# Reading a nanobody's interface with HPV27 E6

The target is protein E6 from human papillomavirus 27. The site combines hydrophobic side chains on helices with acidic residues, lysines and neighbouring loops.

Target sequence: MRTRAGMSEENPCPRNIFLLCKQYGLELEDLRLLCVYCRRALSDADVLAFAIKELSVVWRKGFPFGACGKCLIAAGKLRQYRHWHYSCYGDTVETETGIPIPQLFMRCYICHKPLSWEEKEALLVGNKRFHNISGRWTGHCMQCGSTCTAPDPASRTLH

Starting nanobody: QVQLVESGGGLVQPGGSLRLSCAASGFTISDAYMTWVRQAPGKGPEWIAVILPTGMIFRTDSTKGRFTISRDNAKNTLYLQMTSLKPEDTALYYCAKLRKGSLHLEYRGPGTQVTVSS

The two are predicted to dock like this:
Amino acid sequence: MRTRAGMSEENPCPRNIFLLCKQYGLELEDLRLLCVYCRRALSDADVLAFAIKELSVVWRKGFPFGACGKCLIAAGKLRQYRHWHYSCYGDTVETETGIPIPQLFMRCYICHKPLSWEEKEALLVGNKRFHNISGRWTGHCMQCGSTCTAPDPASRTLH
Amino acid sequence: QVQLVESGGGLVQPGGSLRLSCAASGFTISDAYMTWVRQAPGKGPEWIAVILPTGMIFRTDSTKGRFTISRDNAKNTLYLQMTSLKPEDTALYYCAKLRKGSLHLEYRGPGTQVTVSS
């Protein structure tokens, strides 16, 4: 079976936004995506934020979608309300996953950015709980944790 | 210790070119999201371009086609090539390292002044 030079036999519906750009010969600034939630075109800032947060492209009926910042926040609030399972301190998270917190991949449950090891350490030092939402461990990032309105998923109150 | 030091600014006539440099130490720039930001007197900061660890770039419309972000990983140095400079490009230019997963600036340098006038 022949394989052409430069042709990828990789996933035709890549979920990695950088791979999507590479497969179509686009720079990130030229990529045009719709939001999977509101169906409006992502602004340049939304595309950049989506890429920096390392979020996964969603494919619906053969079309790729991202998510805009406003809809990510709204979807996160709903996910907390509907899919919070329980909360615990970091030692329990480490016991249940078998992975030390600095090495465990986590996202902010509010803005969905990946947490740095420093952000996870700040949650440990501050004696903050981690939250299992949709079967994934989460905490707040520094920016989201600094707001006085940051919700606690264990309260199950929408804000 | 993270340090960012910009150089290459100065006075230039309209239509001219400059290349700004940003020497980084205390971290590897190819592992980071790096950006150039400018701030003109009396205005808020304006980001210009981002280079991702993959080497992909993202530029703002206002300087797209005139300004190009790049890096030299062996020298751990970020660059901004500016061409077709205009008086409205007059500003203090900083390089910065973004906080993981966000557009928030984690570290920034002191900046280098670019002045475009006759």
């Amino acid at each position: 079976m022949r394989t052409r030079a430069g042709m990828s036999e990789e996933n035709p519906c890549p979920r990695n936004i950088f791979l999507l750009c590479k497969q179509y010969g686009l720079e990130l600034e030229d990529l045009r995506l719709l939001c999977v939630y509101c169906r409006r075109a992502l602004s340049d800032a939304d595309v950049l934020a989506f890429a920096i947060k390392e979020l996964s492209v969603v494919w619906r009926k053969g079309f790729p979608f991202g998510a805009c910042g406003k809809c990510l926040i709204a979807a996160g609030k709903l996910r907390q309300y509907r899919h919070w399972h329980y909360s615990c301190y970091g030692d329990t998270v480490e016991t249940e996953t078998g992975i030390p917190i600095p090495q465990l991949f986590m996202r902010c449950y509010i803005c969905h950015k990946p947490l740095s090891w420093e952000e996870k350490e700040a949650l440990l030092v501050g004696n903050k709980r981690f939250h299992n939402i949709s079967g994934r461990w989460t905490g707040h990032c520094m920016q989201c944790g600094s707001t006085c309105t940051a919700p606690d998923p264990a309260s199950r109150t929408l804000h | 210790q993270v340090q960012l030091v910009e150089s290459g600014g100065g006075l230039v006539q309209p239509g001219g070119s400059l290349r700004l440099s940003c020497a980084a130490s205390g971290f590897t720039i190819s592992d980071a999201y790096m950006t150039w930001v400018r701030q003109a007197p009396g205005k808020g900061p304006e980001w210009i371009a981002v280079i991702l660890p993959t080497g992909m770039i993202f530029r703002t419309d206002s300087t797209k086609g005139r300004f190009t972000i790049s890096r030299d990983n062996a020298k751990n140095t970020l660059y901004l090539q500016m061409t077709s400079l205009k008086p409205e490009d007059t500003a203090l230019y900083y390089c910065a390292k973004l906080r993981k997963g966000s557009l928030h600036l984690e570290y920034r340098g002191p900046g280098t002044q670019v002045t475009v006038s006759s």

Every binding verdict here comes from a prediction, and the structures too are computed rather than measured. Changes are always in the nanobody, and numbering runs sequentially along each chain instead of following an antibody scheme.

## The CDR3 loop and the hydrophobic patch

Would K100→D with L103→P mature affinity? No, predicted affinity erodes sharply. In the starting CDR3, K100 hydrogen-bonds through the backbone to target K113 and rests on P114 and S116, while the binder's L103 covers target L48 and I52. The variant cannot be placed reliably. Either reversing a charge or restricting the backbone with proline could be responsible, and the starting design stays.

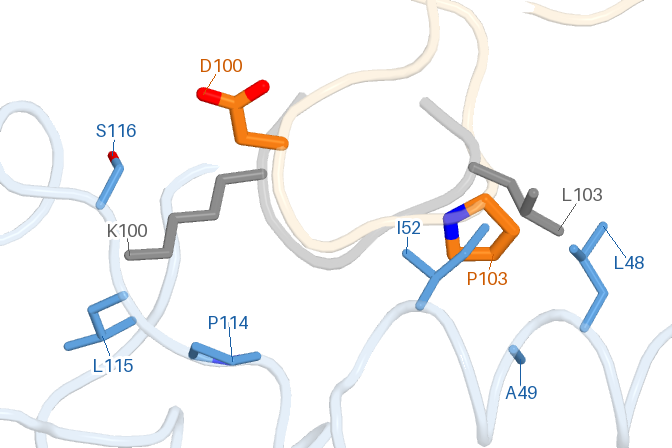
K100→D and L103→P near target L48, I52, P114 and S116, with old side chains gray, new ones orange and target residues blue. Dashes in these pictures mark polar contacts in a single prediction; the discussion ignores those that don't recur across predictions.

Do L52→F and G101→Y weaken the interaction? No, it is predicted to tighten. In CDR2, L52 reaches only target F18, whereas the larger phenylalanine also meets L28, L48, A51 and I52. In CDR3, tyrosine replaces a glycine that only grazes the surface, and lies against target E54, K113 and P114. The binder's Y33 gains a hydrogen bond to target E54, though its K100 loses the one to K113. Both rings plausibly fill empty space, and both carry forward in the best design so far.

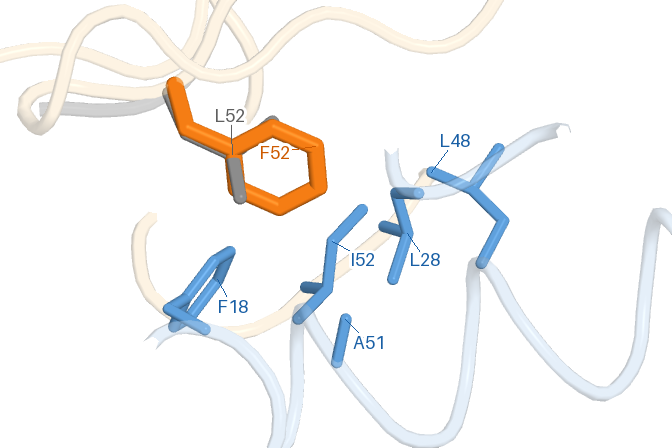
L52→F among target F18, L28, L48, A51 and I52.

Is binding lower or higher after F58→H and L103→Y? Lower, by prediction. F58 in CDR2 spans target L28, E29, D44, V47 and L48, and the smaller, more polar histidine loses the last two. Tyrosine at 103 trades target L48 and I52 for A49. Uncovering these hydrophobic residues probably outweighs a new backbone hydrogen bond between binder I57 and target L28.

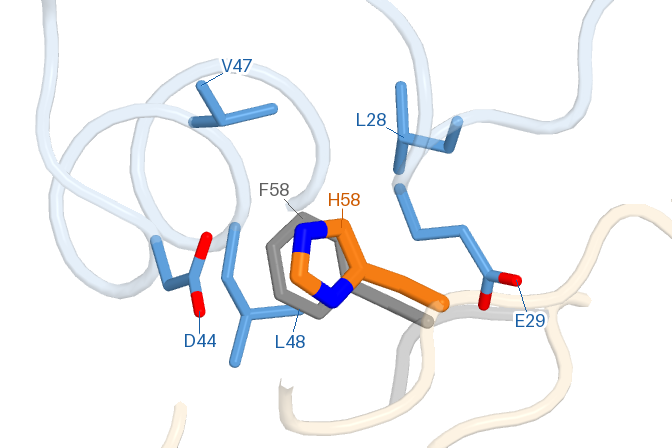
F58→H beside target L28, E29, D44, V47 and L48.

Would F52→L with I57→R count as affinity maturation? No, computed affinity stays about flat. Leucine falls back to touching only target F18, while arginine at 57, like isoleucine, just brushes target E27, L28 and E29. The contacts do not explain why so much lost packing costs so little, which cautions against crediting F52 alone for the earlier gain. Neither change is kept.

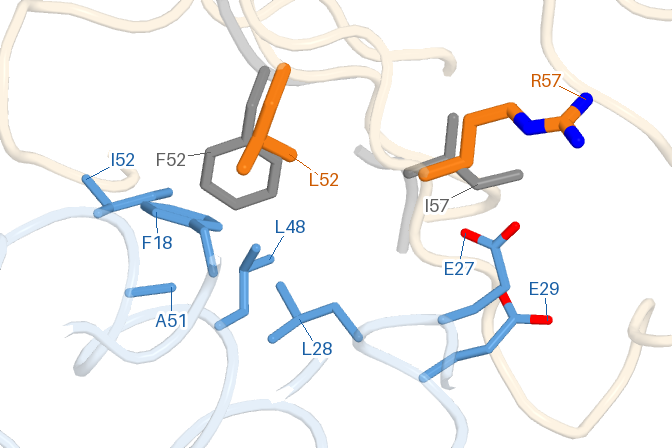
F52→L and I57→R with target F18, L28, E29, L48 and I52.

Do T54→N and L103→M loosen the complex? No, the modelled interaction tightens, and both join the best design so far. Position 54 in CDR2 only skims target F18 before and after, and methionine covers the same target L48 and I52 as leucine. Its flexible chain may fit them more comfortably, but the contacts show no clear cause.

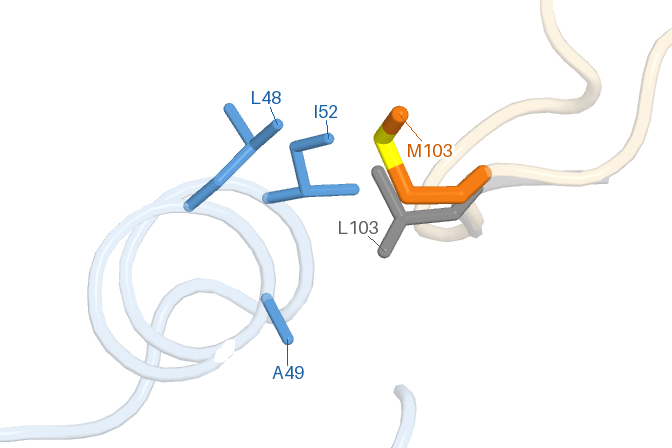
L103→M against target L48, A49 and I52.

## Charged edges and the aromatic centre

Is binding lower or higher with I57→N and R59→N? Far lower in the prediction, with no dependable binding arrangement. I57 has little contact to lose, but R59 in CDR2 holds target E29 through a salt bridge, a backbone hydrogen bond and packing. Neutral asparagine cannot replace that charge pairing, making position 59 the likelier cause, though it is not tested alone.

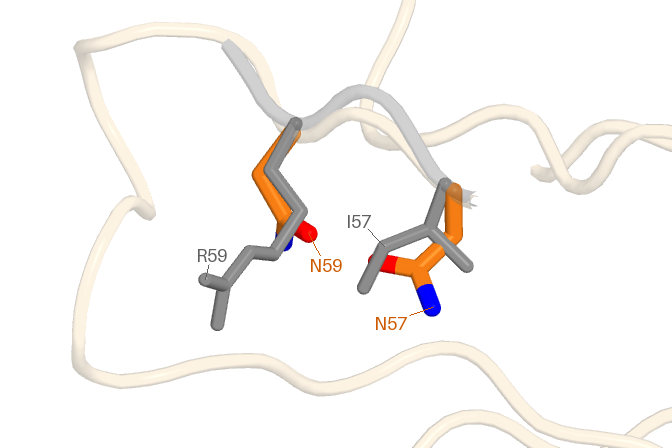
R59→N and I57→N, with the old binder laid onto the new pose and no target residue close enough to draw.

Would K100→D with M103→L mature affinity? No, expected affinity is about level, so neither is adopted. Aspartate turns a glancing contact with target K113 into a backbone hydrogen bond, but sits near the like charge of target E118. Leucine keeps target L48 and I52 and adds A49. Since aspartate is tolerated here, proline at 103 becomes the stronger suspect in the first variant.

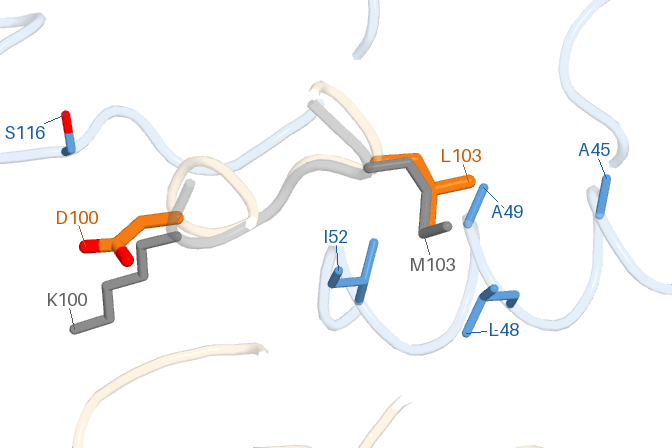
M103→L and K100→D near target L48, A49, I52 and S116.

Do F52→Y and L98→V weaken the interaction? Yes, the predicted loss is large, and the nanobody has no reliable placement. F52 sits among hydrophobic target side chains, where tyrosine's hydroxyl could be buried without a hydrogen-bond partner. L98 in CDR3 hardly reaches target I52, although a branched valine there might also disturb the loop.

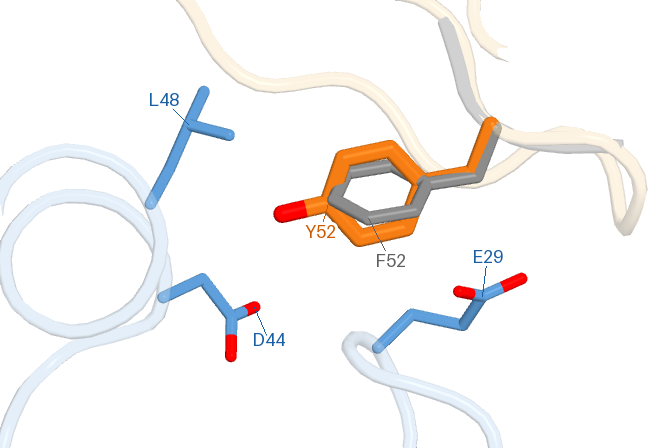
F52→Y with target E29, D44 and L48, the old binder laid onto the new pose.

Does binding go down or up after F58→Y and L98→N? Neither; it is predicted to be essentially the same. Tyrosine hydrogen-bonds to the backbone of target L28 and still touches L28 and L48, but gives up E29, D44 and V47. Position 98 loses its faint contact with target I52. The nanobody also sits differently, so this may be an alternative fit that trades packing for a polar bond. It is not carried forward.

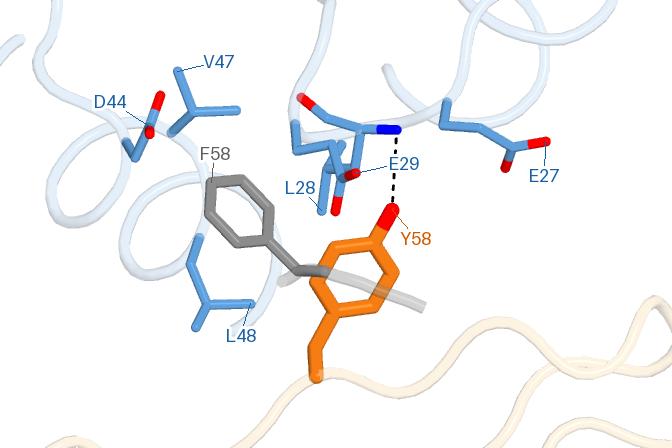
F58→Y beside target L28, E29, D44, V47 and L48.

## Around target F18 and the P114 loop

Would N54→W with Y101→M be an affinity-maturing pair? No, modelled affinity hardly moves. Tryptophan makes fuller contact with target F18, while methionine keeps only target P114, releasing E54 and K113. Elsewhere, binder D61 gains a salt bridge to target R32, and binder Y33 loses its hydrogen bond to target E54. Gains and losses may cancel, and the best design so far stands.

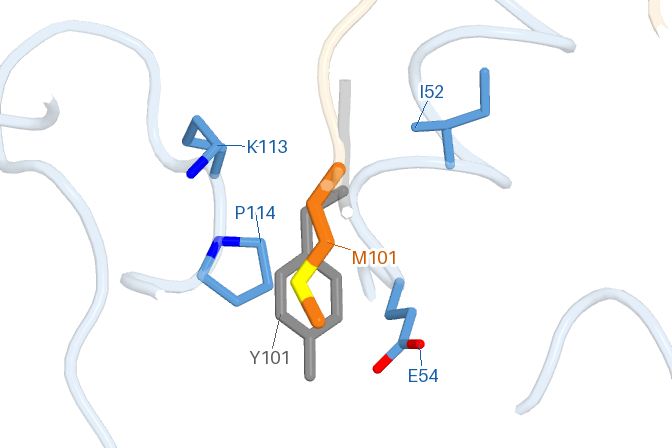
Y101→M near target I52, E54, K113 and P114.

Do I57→T and K100→P weaken the interaction? No, it tightens slightly in the prediction, and both are kept. Threonine stays at the fringe of target L28 and E29, as isoleucine does. Proline settles against target S116, replacing a lysine that by now only grazes K113. It may also steady CDR3, but the small gain belongs to the pair.

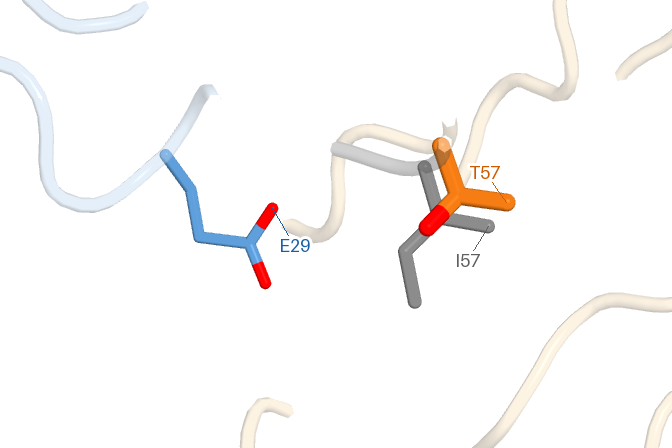
I57→T next to target E29.

Is binding lower or higher after N54→T and H104→D? Computed binding is lower. Threonine makes more contact with target F18 than asparagine does, and binder M56 gains contacts too, but aspartate in CDR3 largely loses histidine's packing against target Q143. Extra contact around CDR2 evidently does not guarantee a better design.

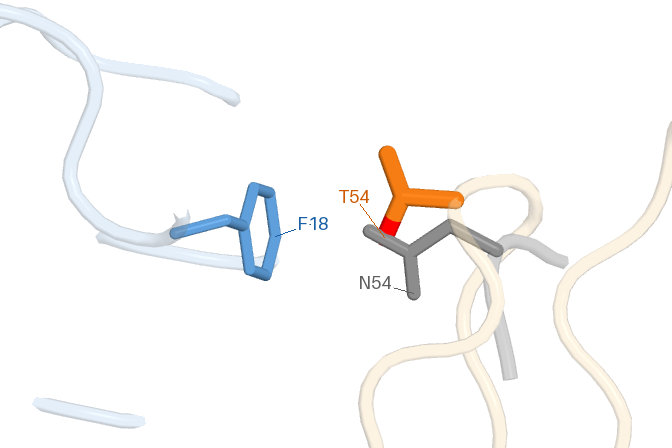
N54→T beside target F18.

Would H104→D mature affinity if paired with M56→Q instead? No, predicted affinity stays flat, and the pair is left behind. Glutamine touches target F18 as methionine does, and aspartate again withdraws from target Q143. That withdrawal is tolerated here, which points toward N54→T in the previous loss, unless glutamine is compensating.

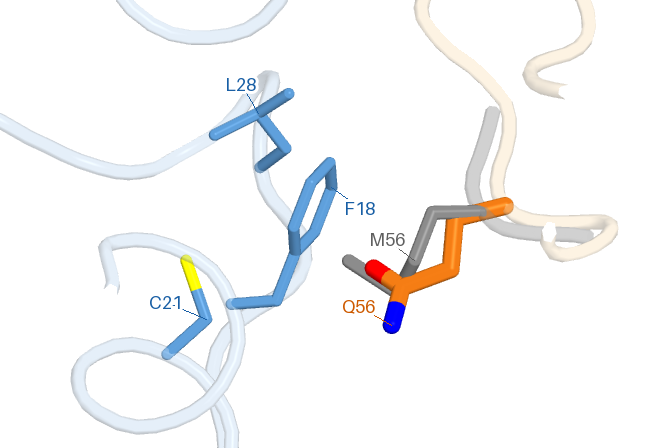
M56→Q with target F18, C21 and L28.

## From target I52 across to Q143

Do F52→I and H104→S weaken the interaction? Yes, severely according to the prediction, which yields no trustworthy arrangement. The changes remove both the ring spanning the hydrophobic patch and the histidine against target Q143. Since leucine at 52 is tolerated in an earlier variant, smaller size alone is a poor explanation. Isoleucine's branching near the backbone may fit badly, or serine may contribute.

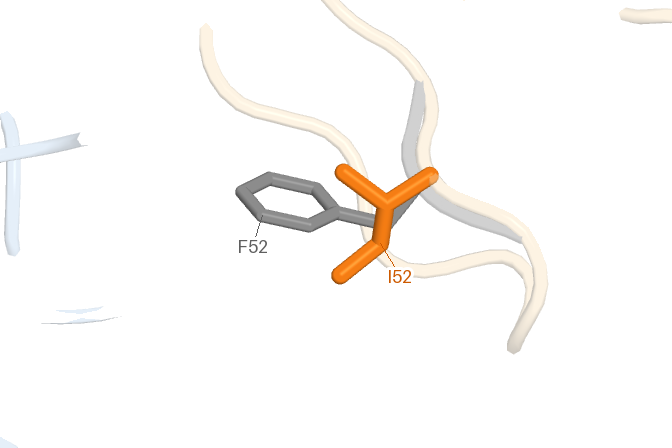
F52→I, with the old binder overlaid on the new pose and no target residue near enough to show.

Is binding lower or higher with Y101→L and H104→Q? Much lower, as modelled. Leucine retains target E54 and P114 but loses K113, and glutamine still meets target Q143. Binder E106 now lies near target E118, which may add repulsion. Methionine at 101 also loses K113 without such a penalty, so these modest shifts do not fully explain the drop.

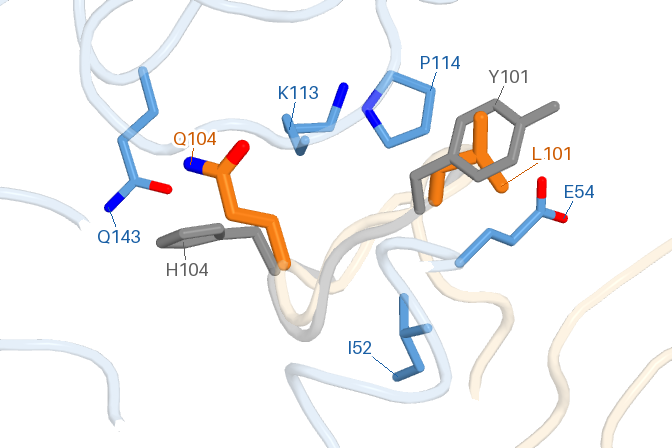
Y101→L and H104→Q with target E54, K113, P114 and Q143.

Would S102→I with M103→Y mature affinity? No, expected affinity erodes steeply. Isoleucine leans on target K113 more fully than serine, but tyrosine keeps only target L48 and loses I52. Binder H104 leaves target Q143, and binder E106 again approaches target E118. Both variants with tyrosine at 103 lose its I52 contact and fare worse, suggesting that the rigid ring fits poorly there.

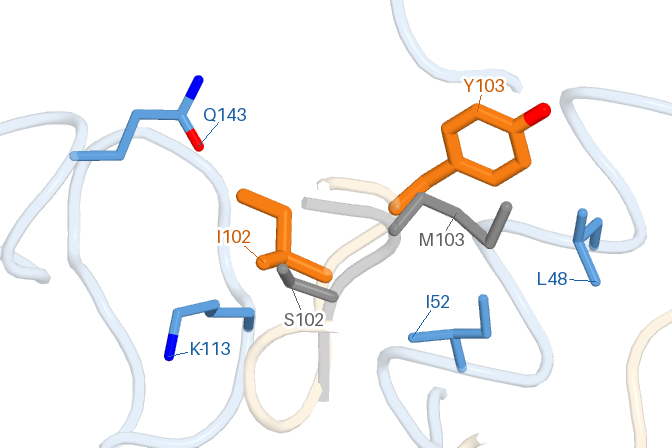
M103→Y and S102→I near target L48, I52, K113 and Q143.

## The whole interface

The best design overall comes from the I57→T and K100→P variant, which also carries L52→F, G101→Y, T54→N and L103→M. It is predicted to bind far better than the start, with a confidently modelled interface.

Final sequence: QVQLVESGGGLVQPGGSLRLSCAASGFTISDAYMTWVRQAPGKGPEWIAVIFPNGMTFRTDSTKGRFTISRDNAKNTLYLQMTSLKPEDTALYYCAKLRPYSMHLEYRGPGTQVTVSS

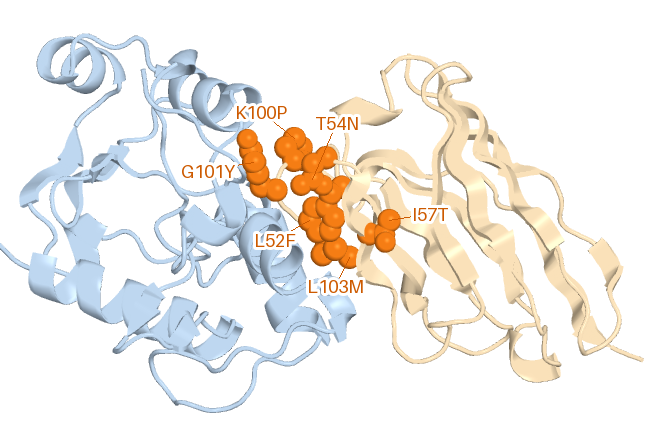
The final complex, with the target pale blue, the binder pale orange and side chains that differ from the start as orange spheres.

The predictions favor hydrophobic cover over target F18, L28, L48 and I52. The binder supplies it with phenylalanines at 52 and 58 and methionine at 103, supported by W47 and V50. Leucine appears tolerable at 52 or 103, as does tyrosine at 58 in a different pose.

Around that centre, they favor positive charge from binder R59 and K64 facing target E29 and D30. On the other side, binder Y101 lies across target E54, K113 and P114, with binder Y33 hydrogen-bonding to E54. Binder positions 54, 56, 57 and 100 accept more variety, with hints of a preference for asparagine over threonine at 54.

The predictions argue against tyrosine or isoleucine at binder position 52, histidine at 58, losing the charge at 59, leucine at 101, and proline or tyrosine at 103. Each of these comes paired with another change, so each warning is an inference about what this surface prefers.